The binder covers a patch of helices and loops on the ATP-binding protein of a molybdate transport system from Succinivibrionaceae, where aromatic and aliphatic side chains lie among polar and positively charged ones.

Target sequence, possibly one domain of the protein: MSLIVDIEKKLDNFTLKVSFTAGDGITAVLGASGCGKSVTLKCIAGVATPDRGRIVLNDRVLFDSEKGINLSPQKRNVGYLFQNYALFPNMTVLGNILCSVRNATSSAEKKKKAEDVITRLHLDDVKHCPVTAISGGQMQRTALARILVNDAEIIMLDEPFSALDEHLRFAVENELAGVMKCIGKTVLLVSHNRDEVYRLSSRVAVMHDGVIEYSGSREDVFKNPRTLSGARLTGVKNIAPAVKDENGEIHVPGWGMNFRDWTASDAGEITAAGLRMNELKTVKVEGSSGRFYDFVIMSVTENLFNYVVELRRKDTADALILYWQVSVDVWHWNGQREISLFVADDSLMPLRGKCEWS

Starting binder, an 84-residue minibinder: DLFEEILELLEKIAEEHEENIDFIKSIAEFVEQYAKFLDEDNLEDIIEQLEDILDKKLDEDEVQDKLMDIVDDVQYYALMKKDN

Modelled complex:
């Protein structure tokens, strides 16, 4: 099971230039709102036409501009979660899901398939309610249930969890992951949320301004986001200007830090460095190369399970703010104004490409 | 007009397929909700599909499946008009 996408499409604000492959399991496209994620899905579904390129699903060509192939959406056999939910307003939650069930041999089997998904998506309490009488989050889960019972060759999810309450999101995401793993179909997830991308997908494509900047395994993309936009999209909160010298040493003047470029095989000029907020440690990490640095504490915010601390590098001219996140079980603030923290060398991320600072 | 013809065809299908009456009413409301995004070619395509349902001897599950194909088409037609 595979999807191959290699397309270009001129848009008002930028040119979409997308090239990636998706196999069995969940491939995520991670990007900011308006960067071309939804247009990419519309091109695969056939509701938007690329200016040129090729789209292949399994062994079927859906679009090929050179061969003049452009299958209608109806012939592509794709399951698309529409942002407007496409629910039938005068039907119940159960009714909306039942009408989408395929491959059932009896009404009893249809009902069983629908009720199994209803239970997994926590819709039991509302399954007999009209969809006009349920919350926006319940409407979205109903629309997702309709996709889960659909027998499409690919399932495409466009921001599928954005309307769910936070306490339900994790359970619903886990159930979706389990179902998608069992069915073995290609799933394409479009999201701006790095946590759901990390939990759900095995492969990630990072999109910025209509271009896939990098794709790879989830682990590779999150360990080495490569660019400023990739770092921001994967949740790196500390980013500062950096330069690499002739000897391969990266200098970060705003943090008063230097480190060896562990990404030397990657193409492109290093222009910044990144550091995740949880990669500053109160104790040396056993077996890691790194240093302790001295900081001035600028502010402390206590949350239920952690602190978020604003730091400046001690004795560094024009020092930039560094954010440190630490569990309340690991560290306690007693009003101290200074602290020494360990940073492993491989926690400092070389970032490449042209940067817009703000 | 073409939308009124769609409603008449849906009523005829409902007369022949009693188990799907509520679903057919839902489809009429769904098409009305999206009508401003549907051009004459889209409406004529929907009419042709509804006429095909009437001409064939379909069981209630087959009618439901064919009606869902129309719902999918309406969604795709509407997305084509909103693409930019």
């Amino acid at each position: 099971m595979s999807l191959i996408v290699d397309i270009e499409k001129k848009l008002d604000n930028f040119t979409l230039k997308v090239s990636f492959t998706a196999g069995d399991g969940i491939t995520a496209v991670l990007g900011a709102s308006g960067c071309g994620k939804s247009v990419t899905l519309k091109c695969i579904a056939g509701v938007a036409t690329p200016d040129r390129g090729r789209i292949v699903l399994n062994d079927r060509v859906l679009f090929d501009s050179e061969k003049g192939i452009n299958l209608s959406p109806q012939k592509r056999n794709v399951g698309y979660l529409f942002q407007n939910y496409a629910l039938f307003p005068n039907m119940t939650v159960l009714g909306n899901i039942l009408c989408s069930v395929r491959n059932a041999t009896s009404s009893a089997e249809k009902k069983k398939k629908a009720e199994d998904v209803i239970t997994r998506l926590h819709l039991d309490d509302v399954k007999h309610c009209p969809v006009t009488a349920i919350s926006g989050g319940q409407m979205q889960r109903t629309a997702l249930a309709r996709i889960l019972v659909n027998d499409a060759e690919i399932i495409m999810l466009d921001e599928p969890f954005s309307a769910l309450d936070e306490h339900l999101r994790f359970a619903v995401e886990n159930e979706l992951a389990g179902v998608m793993k069992c069915i073995g179909k290609t799933v394409l997830l479009v999201s701006h949320n790095r946590d759901e991308v990390y939990r759900l997908s095995s492969r990630v494509a990072v999109m910025h301004d209509g271009v896939i900047e990098y794709s790879g395994s989830r682990e590779d993309v999150f360990k080495n986001p490569r660019t400023l936009s990739g770092a921001r999209l994967t949740g790196v909160k500390n980013i500062a200007p950096a330069v690499k010298d002739e000897n391969g040493e990266i200098h970060v003047p705003g943090w008063g830090m230097n480190f060896r470029d562990w990404t030397a095989s990657d193409a492109g000029e290093i222009t910044a460095a990144g550091l995740r907020m949880n990669e500053l440690k109160t104790v040396k990490v056993e077996g890691s190369s790194g240093r302790f640095y001295d900081f001035v504490i600028m502010s402390v915010t206590e949350n239920l399970f952690n602190y978020v601390v604003e730091l400046r590098r001690k004795d560094t001219a024009d020092a930039l703010i560094l954010y440190w996140q630490v569990s309340v079980d690991v560290w306690h603030w007693n009003g101290q104004r200074e602290i020494s923290l360990f940073v492993a060398d491989d926690s400092l991320m070389p970032l490449r490409g042209k940067c817009e600072w703000s | 007009d073409l939308f009124e013809e769609i409603l008449e065809l849906l009523e005829k299908i409902a007369e022949e397929h009693e188990e799907n009456i509520d679903f057919i009413k839902s489809i009429a409301e769904f098409v009305e909700q999206y009508a401003k995004f549907l051009d004459e070619d889209n409406l004529e395509d929907i009419i042709e599909q509804l006429e095909d349902i009437l001409d064939k001897k379909l069981d209630e599950d087959e009618v439901q499946d064919k009606l869902m194909d129309i719902v999918d088409d309406v969604q795709y037609y509407a997305l084509m008009k909103k693409d930019n």

Binder helices 2 and 4 form the starting interface, both reaching target Phe88. All structures here are predicted, and the outcomes are computed from them rather than measured.

The first candidate carries N20L and Q64N, and outperforms the starting design in silico. On helix 4, Gln64 rests against target Cys99 and hydrogen-bonds to target Lys110, whereas the shorter Asn64 bonds to the Cys99 backbone. Binder Asp65 also settles against target Arg102. Loop position 20 has no lasting contact either way, so the new backbone bond is a plausible but untested cause. Both mutations are kept.

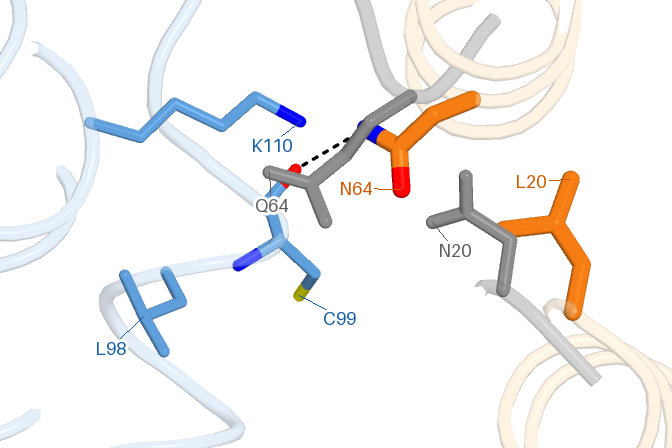
Q64N and N20L are shown with target Leu98, Cys99 and Lys110, with old side chains in gray, new ones in orange and target residues in blue. In every panel, a dashed line is a polar contact in that particular model; the text goes by what most predictions agree on, which may be fewer bonds.

Lengthening two acidic side chains on helix 4, D65E and D73E, gives a predicted loss against the running best. Glu65 still lies against target Arg102, but Glu73 touches target Gln74 without the hydrogen bond that Asp73 makes. The extra methylene may misplace the carboxylate. Neither mutation is retained.

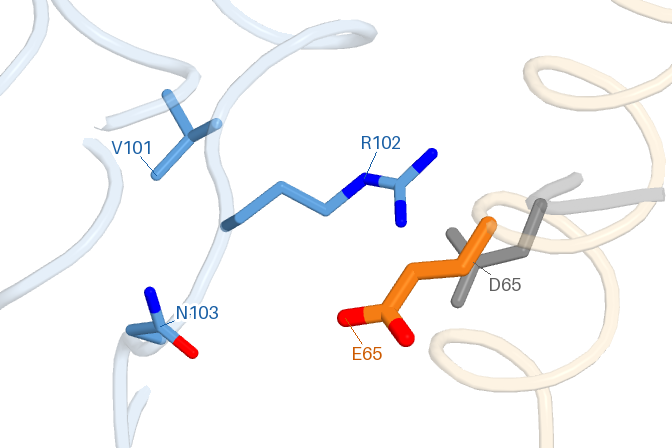
D65E is shown with target Val101, Arg102 and Asn103.

I27V, on helix 2, is predicted to be helpful and joins the running best. Ile27 packs against target Phe88, while the smaller valine only grazes it. Binder Leu79 meanwhile gains contact with target Val47 and loses a backbone hydrogen bond to target Lys42. These contacts do not readily explain the gain.

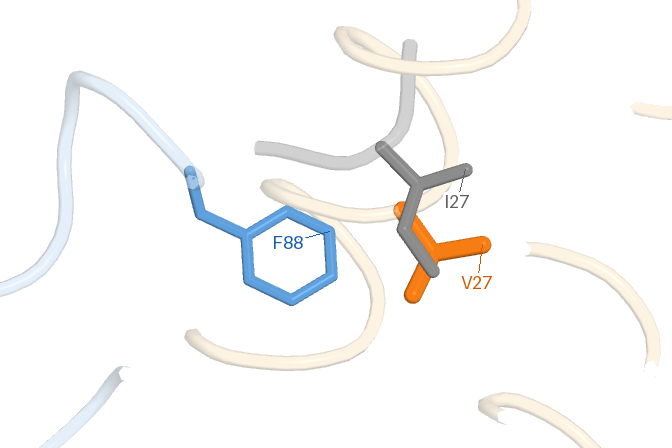
I27V is shown with target Phe88.

The next candidate pairs Q75M with Y76W on helix 4 and yields a predicted gain. Met75 meets the same target residues as Gln75, Phe82 and Ala86, with a less polar side chain. Tyr76 contacts target Val47 and Pro73, whereas Trp76 spreads across Ala45, Val47, Tyr80 and Phe82. Fuller hydrophobic coverage probably helps, although the two contributions cannot be separated. Both are carried forward.

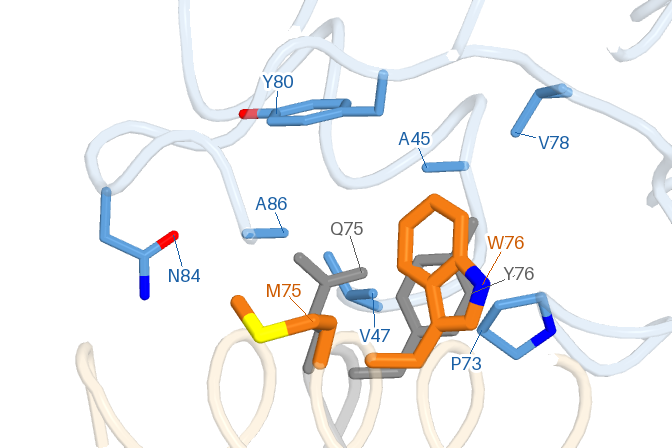
Y76W and Q75M are shown with target Ala45, Val47, Pro73, Val78, Tyr80, Asn84 and Ala86.

With F30W, D61K, D72N and L79S, the design underperforms in silico. Trp30 keeps the phenylalanine's contacts with target Ala86 and Phe88 and adds Leu87. However, reversing the charge at binder position 61 breaks a salt bridge to target Lys110, and neutralizing position 72 breaks one to target Arg102. Ser79 also gives up most of the leucine's packing on target Lys42 and Tyr80. Any of these losses could matter, and the set is dropped.

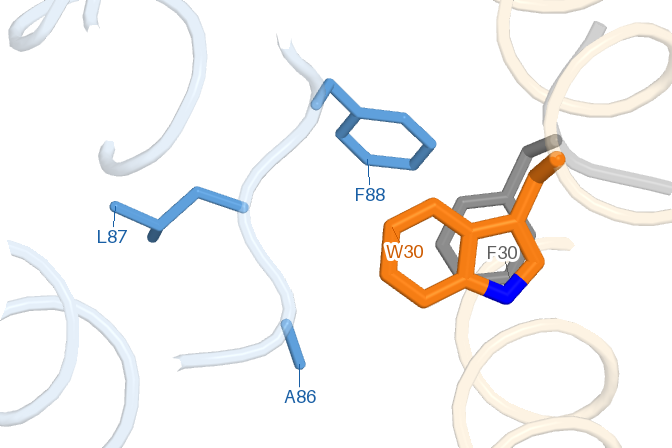
F30W is shown with target Ala86, Leu87 and Phe88.

Combining F23V, F30I, Y34F and D72S produces a large predicted loss. On helix 2, Phe23 spans target Phe88, Met91 and Cys99, but valine reaches only Met91. Ile30 holds target Phe88 and loses Ala86. Phe34 lacks the hydroxyl for a hydrogen bond to target Asn84, and Ser72 cannot form the salt bridge to target Arg102. The damage may be cumulative, and the running best stands.

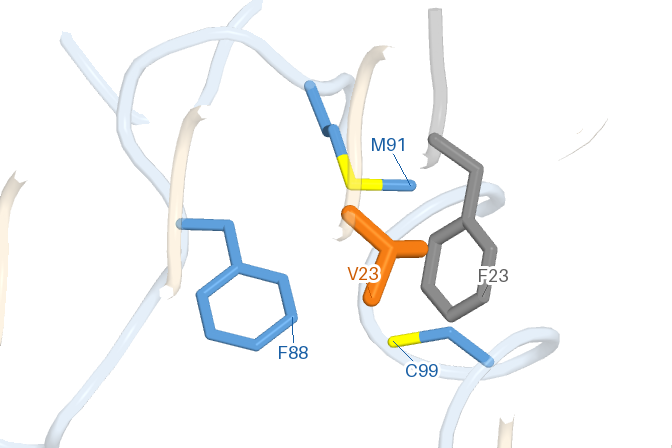
F23V is shown with target Phe88, Met91 and Cys99.

S26G together with K57D is predicted to be harmless, but brings no advantage and is not adopted. On helix 2, Ser26 sits against target Phe88 and Met91, while glycine only brushes Phe88 and Asn90. A hydrogen bond to target Asn90 shifts from binder Glu29 to the backbone of binder Asp22, perhaps compensating. Loop position 57 stays clear of the target.

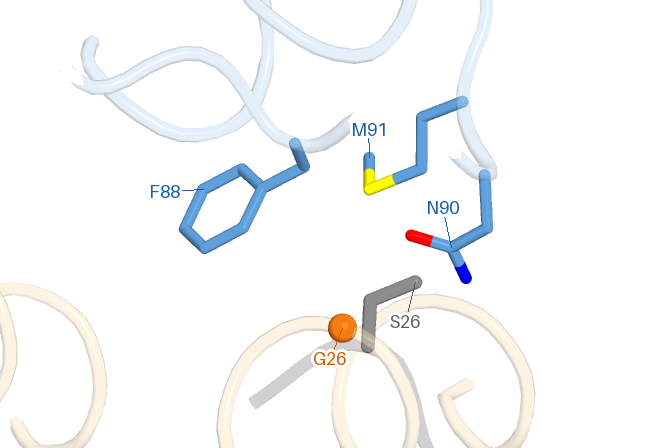
S26G, from the candidate that includes K57D, is shown with target Phe88, Asn90 and Met91.

Alone, S26G leaves the prediction essentially unchanged and is also set aside. The same exchange occurs at target Asn90, and binder Val27 loses contact with target Phe88. The serine side chain thus appears dispensable, and K57D seems to have had little effect.

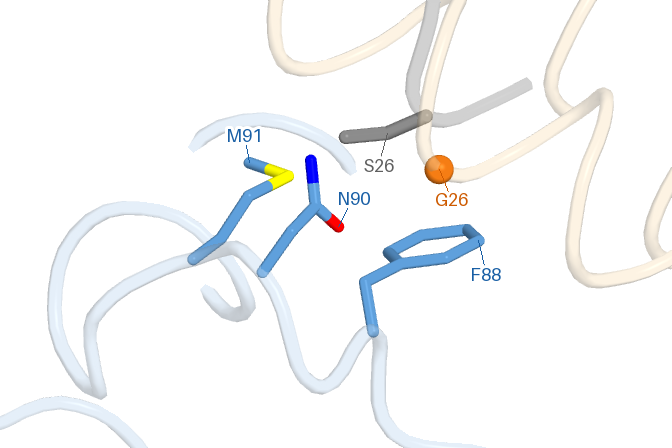
The single mutation S26G is shown with target Phe88, Asn90 and Met91.

M68Y, on helix 4, is predicted to be very harmful and is rejected. Met68 lies against target Phe88 and Cys99. Tyrosine keeps Cys99, reaches Ser100 and Asn150 and hydrogen-bonds to Arg146, but leaves Phe88. Binder Phe23 and Val27 also lose their contacts with target Met91 and Phe88, respectively. The new polar contacts apparently cannot replace the hydrophobic packing that the flexible methionine supports.

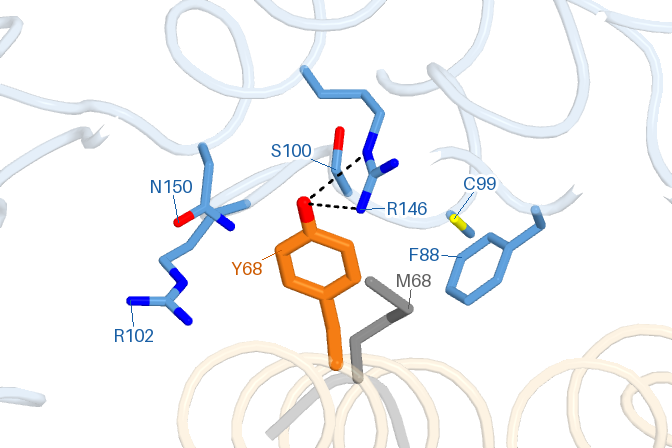
M68Y is shown with target Phe88, Cys99, Ser100, Arg102, Arg146 and Asn150.

A candidate with D22I, Q33K, M80A and K82E outperforms the running best in silico and replaces it. On helix 2, Ile22 comes lightly against target Asn90 and Met91, while position 33 remains out of contact. Ala80, on helix 4, sheds most of the methionine's contact with target Val47. Loop residue Glu82 just reaches target Lys42, and the backbone of binder Leu79 again bonds to that lysine. Better charge matching there may contribute, but no single mutation can be credited.

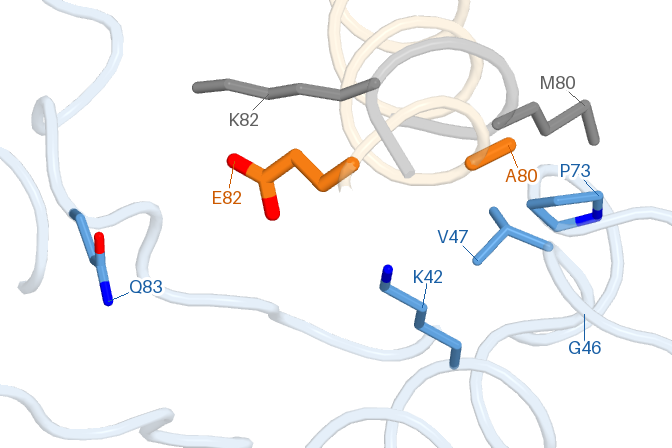
M80A and K82E are shown with target Lys42, Gly46, Val47, Pro73 and Gln83.

F23A and F30Q together underperform by a wide margin in silico and are discarded. Ala23 loses target Phe88 and Cys99 and scarcely reaches Met91, while the polar Gln30 retains Phe88 but not Ala86. Both candidates that remove these two rings fare much worse, suggesting that the pair anchors helix 2.

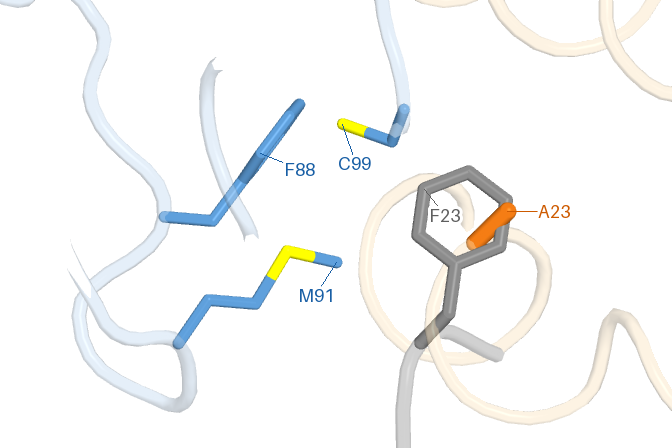
F23A is shown with target Phe88, Met91 and Cys99.

For D69P the result is a predicted loss, so Asp69 stays. Its salt bridge to target Arg102 disappears, as do the contacts of binder Asp65 with Arg102 and binder Leu79 with target Val47. Besides removing the charge, proline lacks a backbone hydrogen-bond donor and may distort helix 4.

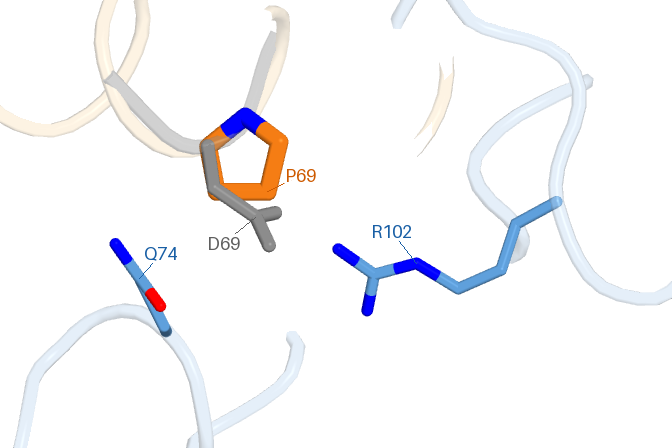
D69P is shown with target Gln74 and Arg102.

The set L2K, E29M, F30L and W76L is predicted to be harmful and is not kept. Position 2, on helix 1, makes no lasting contact. Met29 loses the glutamate's hydrogen bond to target Asn90, and Leu30 loses target Ala86 and only skims Phe88. Trp76 by now covers target Ala45, Val47, Pro73, Val78, Tyr80 and Phe82, of which leucine retains Val47 and Pro73. Reduced aromatic packing is a likely contributor.

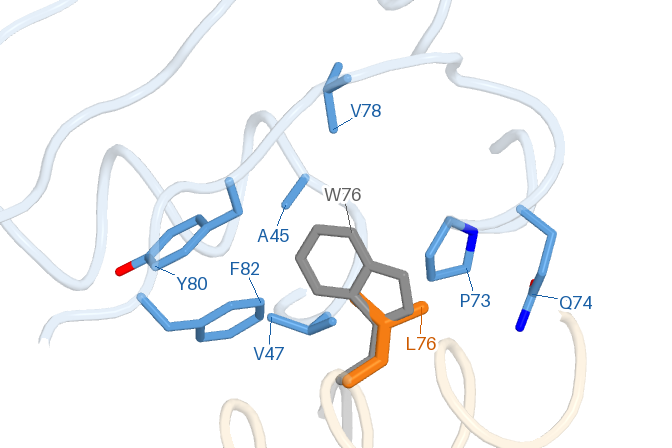
W76L is shown with target Ala45, Val47, Pro73, Gln74, Val78, Tyr80 and Phe82.

M68R brings a large predicted loss, and methionine is retained. Arginine keeps target Cys99 and hydrogen-bonds to Ser100, but abandons Phe88 and places a positive charge near Arg146. Repulsion may add to the cost, yet the uncharged tyrosine also fares poorly, which points to lost Phe88 packing as the shared cause.

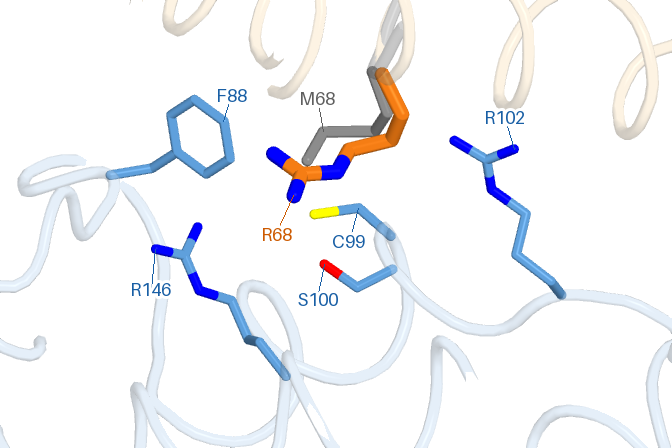
M68R is shown with target Phe88, Cys99, Ser100, Arg102 and Arg146.

The best design overall carries N20L, D22I, I27V, Q33K, Q64N, Q75M, Y76W, M80A and K82E. It far outperforms the start in silico, and its interface is predicted with confidence.

Final binder: DLFEEILELLEKIAEEHEELIIFIKSVAEFVEKYAKFLDEDNLEDIIEQLEDILDKKLDEDEVNDKLMDIVDDVMWYALAKEDN

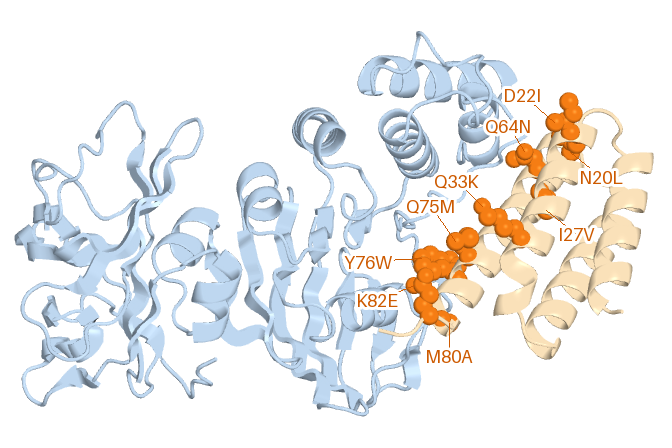
The final complex is shown with the target in pale blue, the binder in pale orange and side chains that differ from the start as orange spheres.

The predictions favor a binder that surrounds target Phe88 with hydrophobic side chains: phenylalanines at 23 and 30, methionine at 68 and valine at 71. The evidence is most direct for Met68. They also favor Met75, a broad Trp76 and Leu79 over the target surface around Val47, Tyr80 and Phe82.

At the polar margins, the preferred design sets binder Asp61 against target Lys110, and binder Asp65 and Asp69 against target Arg102. Binder Glu29, Tyr34, Asn64 and Asp73 hydrogen-bond to target Asn90, Asn84, the Cys99 backbone and Gln74, respectively. Binder positions 26 and 27 tolerate smaller side chains. The predictions argue against tyrosine or arginine at 68, proline at 69, and combinations that shrink the aromatic anchors or remove the acids facing the target's positive charges.